# Side-chain swaps in a nanobody against an archaeal TfoX protein

The starting design is a 121-residue nanobody set against strands and loops of an archaeal TfoX N-terminal domain-containing protein.

Target, possibly a single domain: MKYFDPEKMGQIRDELEEEILQWPGVSTREMMGCLCYLHGKSMIAFLVTDGIVMSKLSEEEQKDLSKVSKKVSFKIGGKTIRKPVWELRTRDNLRTILPFLKKSYEATTKSKK

Starting nanobody: EVKLVESGGGLVQPGGSLRLSCAASGRTSDIVSMGWYRQTPGKQRDLVAGILFLETELYGDSVKGRFTISRDNTKNTVYLQMNSLKPEDTAVYYCAADGLDERTGRDSIYWGQGTQVTVSS

Modelled complex:
């Protein structure tokens, strides 16, 4: 069972990774059926089918993101995620979320030390 | 290394409740995720519930709404509250922890010995 359908997400994943894997210290891991982006032992974000969960956004940053992106209900295999899941279906979605993904990454550099 | 010790299994009637506990010891600073899997004879271990990067709770389809995972930050312990138990929940329940050692790059999955849960009249 997967939270993440690689056939549906392949192109969006590839475009996302062209950007995020250039950032220092970023790696990927599959854990519990999710595709996770990490900085060291800290999670930046993880992908689900048609969405992304960001790990380190402040409450203010989440409010800012909600002005330009949609939260989606996520339910794959009946599994429930209790964090906001932001729509990631199109290249425009990706462009919208990338600045916030960068903020989540930057937060991992602060909390690491 | 990380050692996981489960407790709380047993025999219970349908509709009953149990609470499983899993305590981690050893190099617990390497742990990034903890969860519960279950296995019946002849089948693979299935994720029941997990806490991904100790932040995000995930639940399997068959247990949604009936089971709740939680953790105690100060004790490196996770719990599985199992309510409205059904005969189909009969299995060996395993605690698992995902570890990352940044210095070596080594991924590790640690498993407890398992605790039997039997739901029967």
């Amino acid at each position: 069972m997967k939270y993440f359908d690689p056939e549906k997400m392949g192109q969006i994943r590839d475009e996302l990774e062209e950007e995020i894997l250039q950032w220092p210290g970023v790696s990927t891991r599959e854990m519990m059926g999710c595709l996770c982006y990490l900085h060291g032992k800290s999670m930046i974000a993880f992908l689900v089918t048609d969405g992304i969960v960001m790990s380190k956004l402040s409450e203010e940053e989440q409010k800012d993101l909600s002005k330009v992106s949609k939260k989606v209900s996520f339910k794959i295999g009946g599994k429930t995620i209790r964090k906001p899941v932001w729509e990631l279906r199109t290249r425009d979605n990706l462009r919208t979320i990338l600045p916030f993904l960068k903020k989540s990454y930057e937060a991992t550099t602060k909390s690491k030390k | 290394e990380v050692k996981l010790v489960e407790s709380g299994g047993g025999l219970v009637q349908p509709g009953g409740s149990l609470r499983l506990s899993c305590a981690a010891s050893g190099r617990t600073s390497d742990i990034v995720s903890m969860g519960w899997y279950r296995q019946t004879p002849g089948k693979q271990r299935d994720l029941v519930a997990g806490i991904l990067f100790l932040e995000t709770e995930l639940y399997g389809d068959s247990v949604k709404g009936r089971f709740t995972i939680s953790r105690d930050n100060t004790k490196n312990t996770v719990y599985l509250q199992m309510n409205s138990l059904k005969p189909e929940d009969t299995a060996v329940y395993y605690c698992a922890a995902d570890g990352l050692d940044e210095r070596t790059g080594r991924d590790s999955i640690y498993w407890g010995q398992g605790t039997q849960v039997t739901v029967s009249s």

Numbering is sequential along each chain, with no antibody scheme. The nanobody's binding loops, CDR1, CDR2 and CDR3, gather around the target's Met31 and Met32. CDR2 also covers a hydrophobic patch including target Met43 and Phe46, and acidic binder residues pair with nearby lysines and arginines. All structures and binding effects here are computed, not measured.

## 1. Binder Gly50 and Asp98

Gly50 in CDR2 grazes target Met32, and Asp98 in CDR3 rests on target Met31. Do aspartate in place of Gly50 and serine in place of Asp98 make a better binder?

No, predicted binding is far poorer. No reliable pose emerges, and neither swap can be blamed alone.

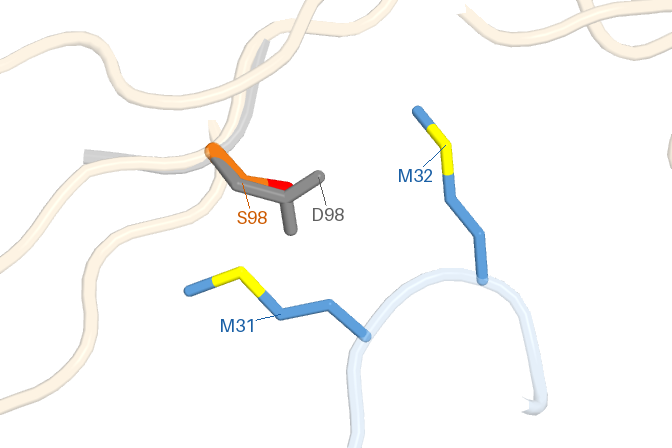
Serine in place of Asp98, laid onto the earlier pose near target Met31 and Met32, with the old side chain gray, the new orange and target residues blue. Throughout, dashed lines are the polar contacts of just the one model drawn; the text goes by what most predictions agree on, which may be fewer bonds.

## 2. Binder Ser33

Ser33 in CDR1 sits against target Met32. How does leucine in its place change affinity?

Predicted affinity drops sharply. The pose is uncertain, but leucine may be too bulky to fit beside the methionine.

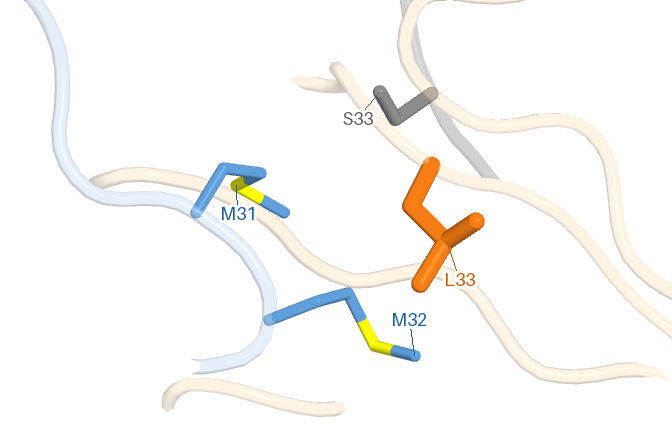
Leucine in place of Ser33, near target Met31 and Met32.

## 3. Binder Ser33 and Phe53

Ser33 meets target Met32, while Phe53 in CDR2 covers target Met31, Cys36, Leu38 and Met43. Are phenylalanine in place of Ser33 and leucine in place of Phe53 likely to make the binder stickier?

No, it is modelled as much less sticky, with no dependable pose. Crowding at position 33 would fit, though the other swap may contribute.

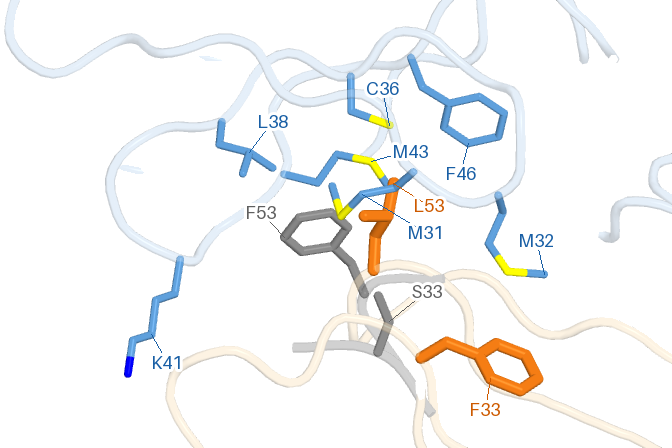
Phenylalanine in place of Ser33 and leucine in place of Phe53, near target Met31, Met32 and Met43.

## 4. Binder Phe53 and Glu102

Phe53 lies on the hydrophobic patch, and Glu102 in CDR3 touches target Gly40 and pairs with target Lys112. Would glutamine in place of Phe53 and tryptophan in place of Glu102 help or hurt?

They hurt the predicted interaction. Without a trustworthy pose, the cause stays open.

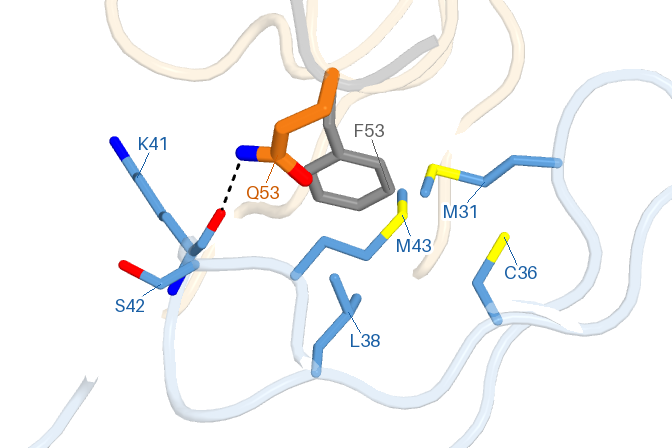
Glutamine in place of Phe53, near target Met31, Cys36, Leu38 and Met43.

## 5. Binder Glu55

Glu55 in CDR2 hydrogen-bonds to target Ser55 and forms salt bridges with target Lys56 and Lys83. How does tyrosine in its place stack up against the start?

It falls behind in computed binding. The pose is unresolved, but losing a negative charge beside lysines is a plausible cause.

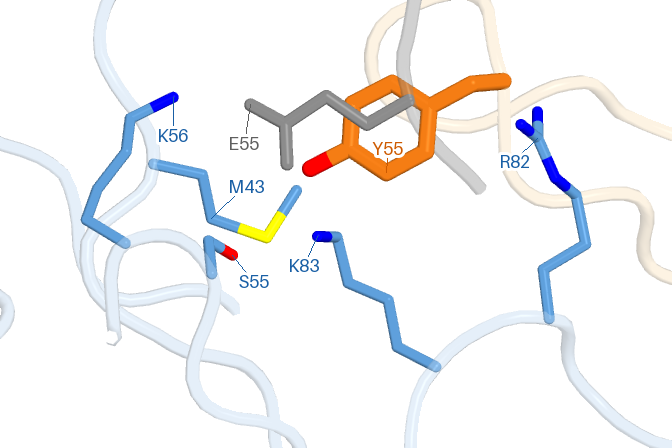
Tyrosine in place of Glu55, near target Ser55, Lys56 and Lys83.

## 6. Binder Asp30 and Ser33

In CDR1, Asp30 pairs with target Lys41 and Ser33 touches target Met32. True or false: isoleucine in place of each would cost binding.

True, the predicted loss is large, and no clear pose forms. Bulk at position 33 is again suspect, although Asp30's charge also disappears.

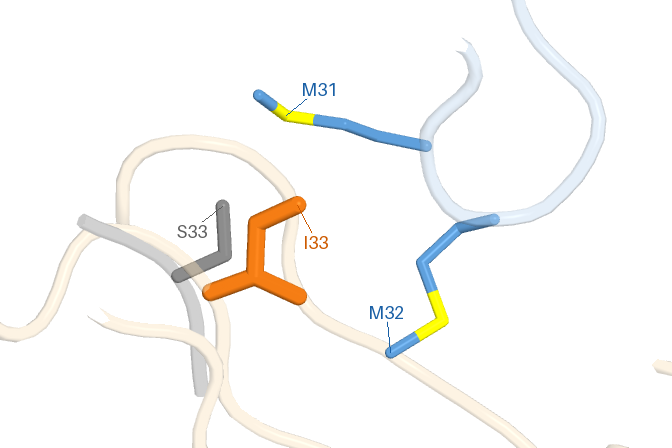
Isoleucine in place of Ser33, near target Met31 and Met32.

## 7. Binder Glu55 and Leu58

Glu55 pairs with target Lys56 and Lys83, and Leu58 in CDR2 leans on target Met32. Is the binder better with tyrosine in place of Glu55 and glycine in place of Leu58?

No, it is predicted to be far poorer and cannot be placed reliably. The loss exceeds that from tyrosine alone, suggesting that Leu58 adds useful packing or rigidity.

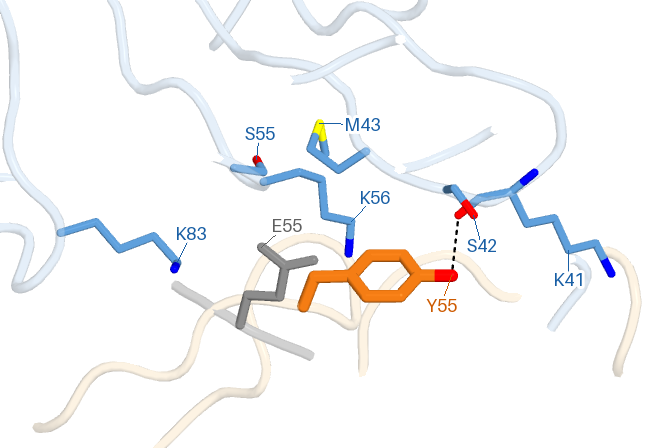
Tyrosine in place of Glu55, near target Met43, Ser55, Lys56 and Lys83.

## 8. Binder Leu100

Leu100 in CDR3 lies against target Arg29 and Met31. What does isoleucine in its place do to affinity?

It raises predicted affinity, and this becomes the best design so far. Ile100 touches target Lys41, framework Leu47 reaches target Tyr3, and binder Asp30 loses its salt bridge. Branching nearer the backbone may seat the loop more favorably.

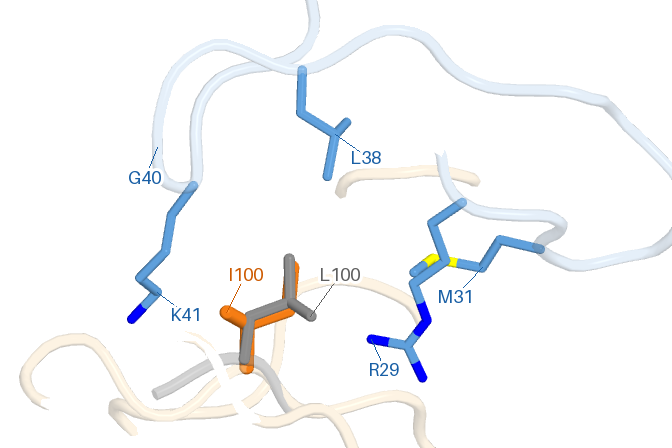
Isoleucine in place of Leu100, near target Arg29, Met31 and Lys41.

## 9. Binder Glu57

Glu57 in CDR2 forms a salt bridge with target Arg82. Is proline in its place likely to be stickier?

No, it is expected to be less sticky. Proline only brushes that arginine, and binder Leu47 leaves target Tyr3. The lost charge pair may matter in this particular pose.

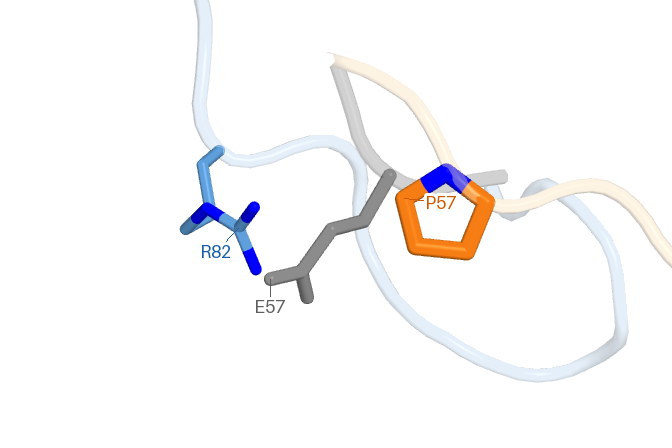
Proline in place of Glu57, near target Arg82.

## 10. Binder Thr56 and Asp107

Thr56 in CDR2 touches target Phe46, and Asp107 in CDR3 pairs with target Arg29. Would valine in place of Thr56 and serine in place of Asp107 help or hurt?

Neither, by prediction, so they are not kept. Similarly sized valine retains the phenylalanine contact, and serine hydrogen-bonds to the arginine, perhaps making both swaps mild.

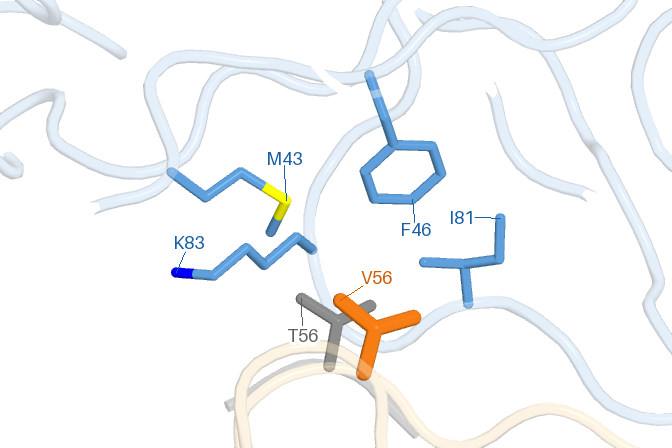
Valine in place of Thr56, near target Met43, Phe46, Ile81 and Lys83.

## 11. Binder Glu57 and Tyr59

Glu57 pairs with target Arg82, while Tyr59 in CDR2 skims target Lys79. How do tryptophan in place of Glu57 and methionine in place of Tyr59 compare with the best design so far?

They trail it in modelled binding. Tryptophan lies against the arginine without a salt bridge, and methionine scarcely reaches target Gly78 and Lys79. Either swap could be responsible.

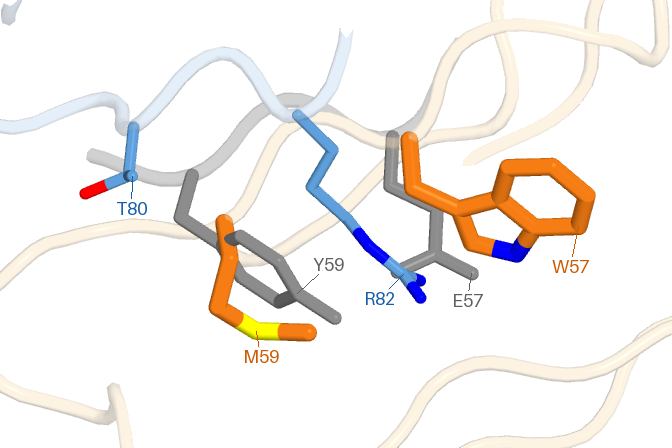
Tryptophan in place of Glu57 and methionine in place of Tyr59, near target Thr80 and Arg82.

## 12. Binder Asp107

Asp107 rests against target Arg29 in a salt bridge. True or false: alanine in its place would cost binding.

False, predicted binding is retained, though the swap is not adopted. Alanine still touches the arginine, so the charge appears dispensable.

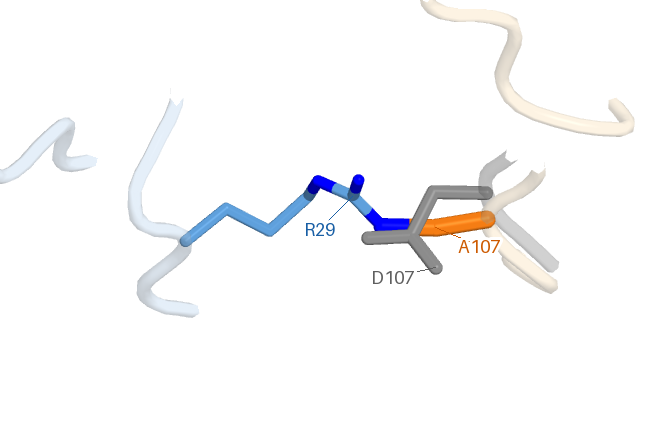
Alanine in place of Asp107, near target Arg29.

## 13. Binder Phe53 and Asp107

Phe53 covers the hydrophobic patch, and Asp107 pairs with target Arg29. Do glycine in place of Phe53 and histidine in place of Asp107 give a better binder?

Yes, predicted binding improves, and both join Ile100 in the best design so far. Gly53 just grazes target Met43, while His107 contacts target Arg29 and Met31. Binder Thr56 reaches target Lys83, and binder Glu57 and Tyr59 gain backbone-to-backbone hydrogen bonds with target Arg82 and Thr80, respectively. Removing the ring may let CDR2 settle along that stretch, but neither swap is tested alone.

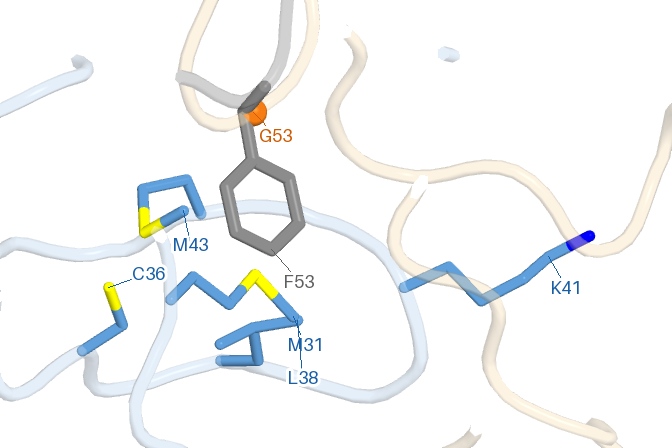
Glycine in place of Phe53, near target Met31, Cys36, Leu38 and Met43.

## 14. Binder Gly35 and Glu55

Gly35 in CDR1 lightly touches target Met32, and Glu55 now engages target Ser55 and Lys56. How do isoleucine in place of Gly35 and glycine in place of Glu55 change affinity?

Computed affinity falls steeply, with no credible pose. Crowding near the methionine, lost polar contacts or both could explain it.

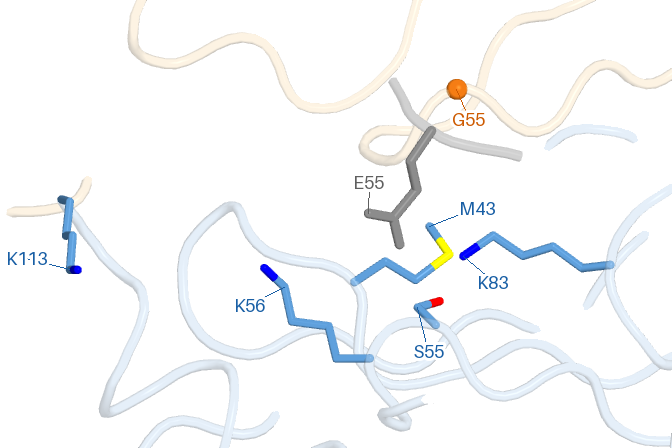
Glycine in place of Glu55, near target Ser55, Lys56 and Lys83.

## 15. Binder Val32 and Ile100

Val32 in CDR1 contacts target Met31 and Lys41, and Ile100 now meets target Arg29 and Met31. Would alanine in place of Val32 and leucine in place of Ile100 be stickier?

No, the design is predicted to be less sticky. Ala32 makes only faint contact, Leu100 moves to target Gly40, and the pose shifts, breaking binder Glu57's backbone bond. Weaker packing around target Met31 may be the cause.

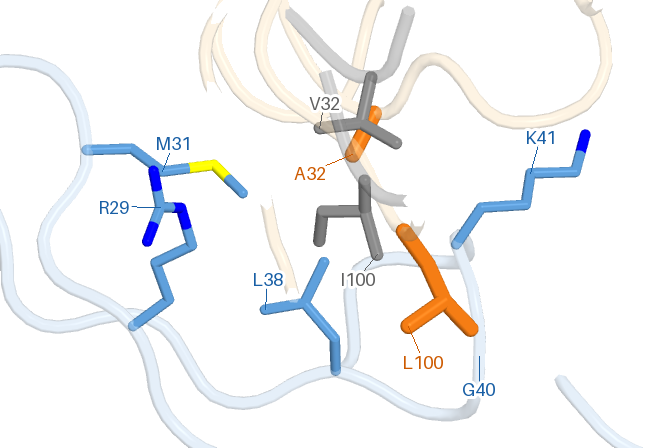
Alanine in place of Val32 and leucine in place of Ile100, near target Met31, Gly40 and Lys41.

## 16. Binder Gly105

Gly105 in CDR3 makes a backbone hydrogen bond to target Arg29. Would alanine in its place help or hurt?

Neither, in the model, and glycine stays. The bond persists, presumably because it needs no binder side chain.

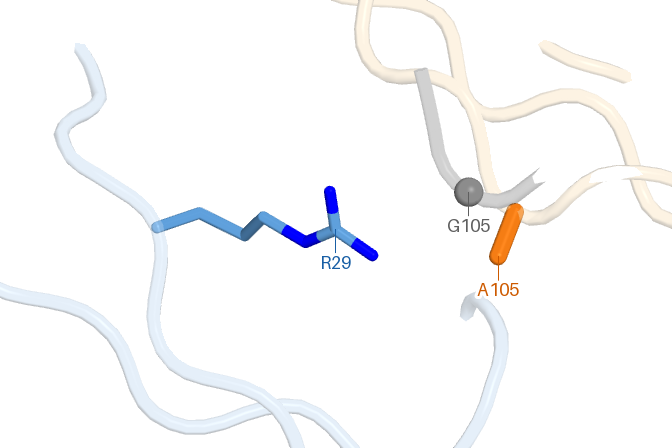
Alanine in place of Gly105, near target Arg29.

## 17. Binder Leu52

Leu52 in CDR2 nestles among target Met31, Met32, Cys34, Cys36, Met43 and Phe46. How does glutamate in its place stack up?

It is roughly level in predicted binding, so leucine stays. Glutamate retains target Met31, Met32 and Phe46, while binder Glu57 and Tyr59 lose their backbone bonds. New packing by binder Val32, Ser33 and Leu47 may compensate, but the contacts do not fully explain tolerating a charge here.

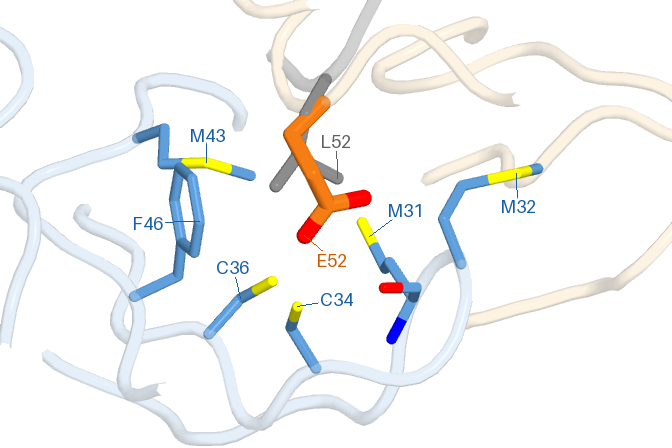
Glutamate in place of Leu52, near target Met31, Met32, Met43 and Phe46.

## 18. Binder Glu57

Glu57 now holds target Arg82 through packing, a salt bridge and a backbone bond. True or false: proline in its place would cost binding here.

False, predicted binding holds, though proline is not kept. It hardly touches the arginine, but binder Tyr59 moves its backbone bond from target Thr80 to Gly77 and meets target Lys79. This rearrangement may offset the cost seen in design 9.

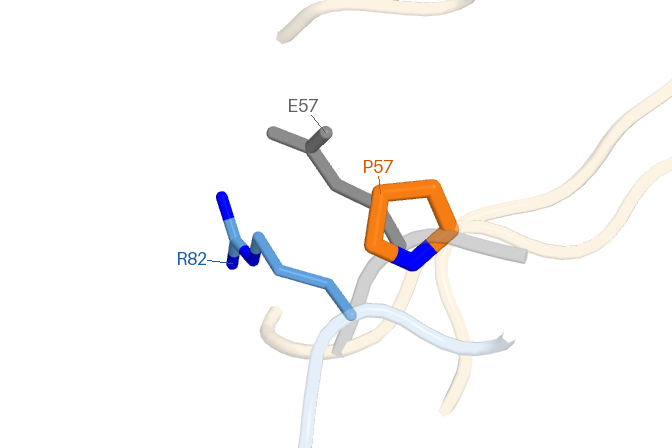
Proline in place of Glu57, near target Arg82.

## The best design and what the target favors

Design 13 is best overall: EVKLVESGGGLVQPGGSLRLSCAASGRTSDIVSMGWYRQTPGKQRDLVAGILGLETELYGDSVKGRFTISRDNTKNTVYLQMNSLKPEDTAVYYCAADGIDERTGRHSIYWGQGTQVTVSS

It carries glycine in place of Phe53, isoleucine in place of Leu100 and histidine in place of Asp107. Its predicted binding is far better than the start's, with moderate confidence in the interface.

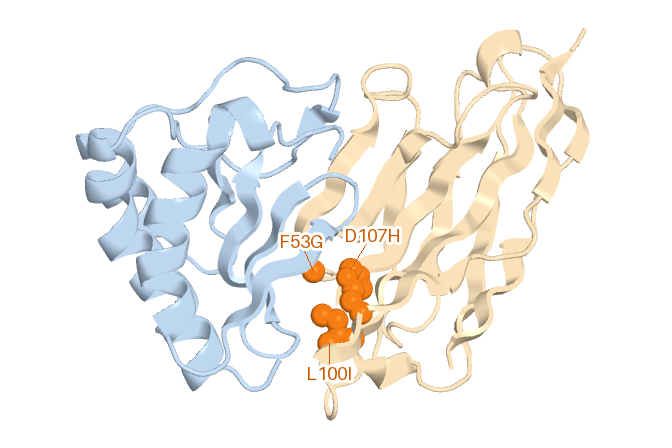
The final complex, with the target pale blue, the binder pale orange and side chains that differ from the start as orange spheres.

The predictions favor close packing around target Met31 and Met32, with hydrophobic Val32, Leu58 and Ile100 on the binder and a small residue at 33. They favor acidic Glu55 facing target Lys56, and the pairing of Gly53 with His107, which accompanies backbone bonds to target Thr80 and Arg82. Binder positions 52, 56, 105 and 107 tolerate the swaps tried, while Glu57's value depends on its setting. They disfavor bulk at binder position 33 and losing the charge at 55. Enlarging binder Gly35 or Gly50 also looks risky, though that evidence comes only from paired swaps.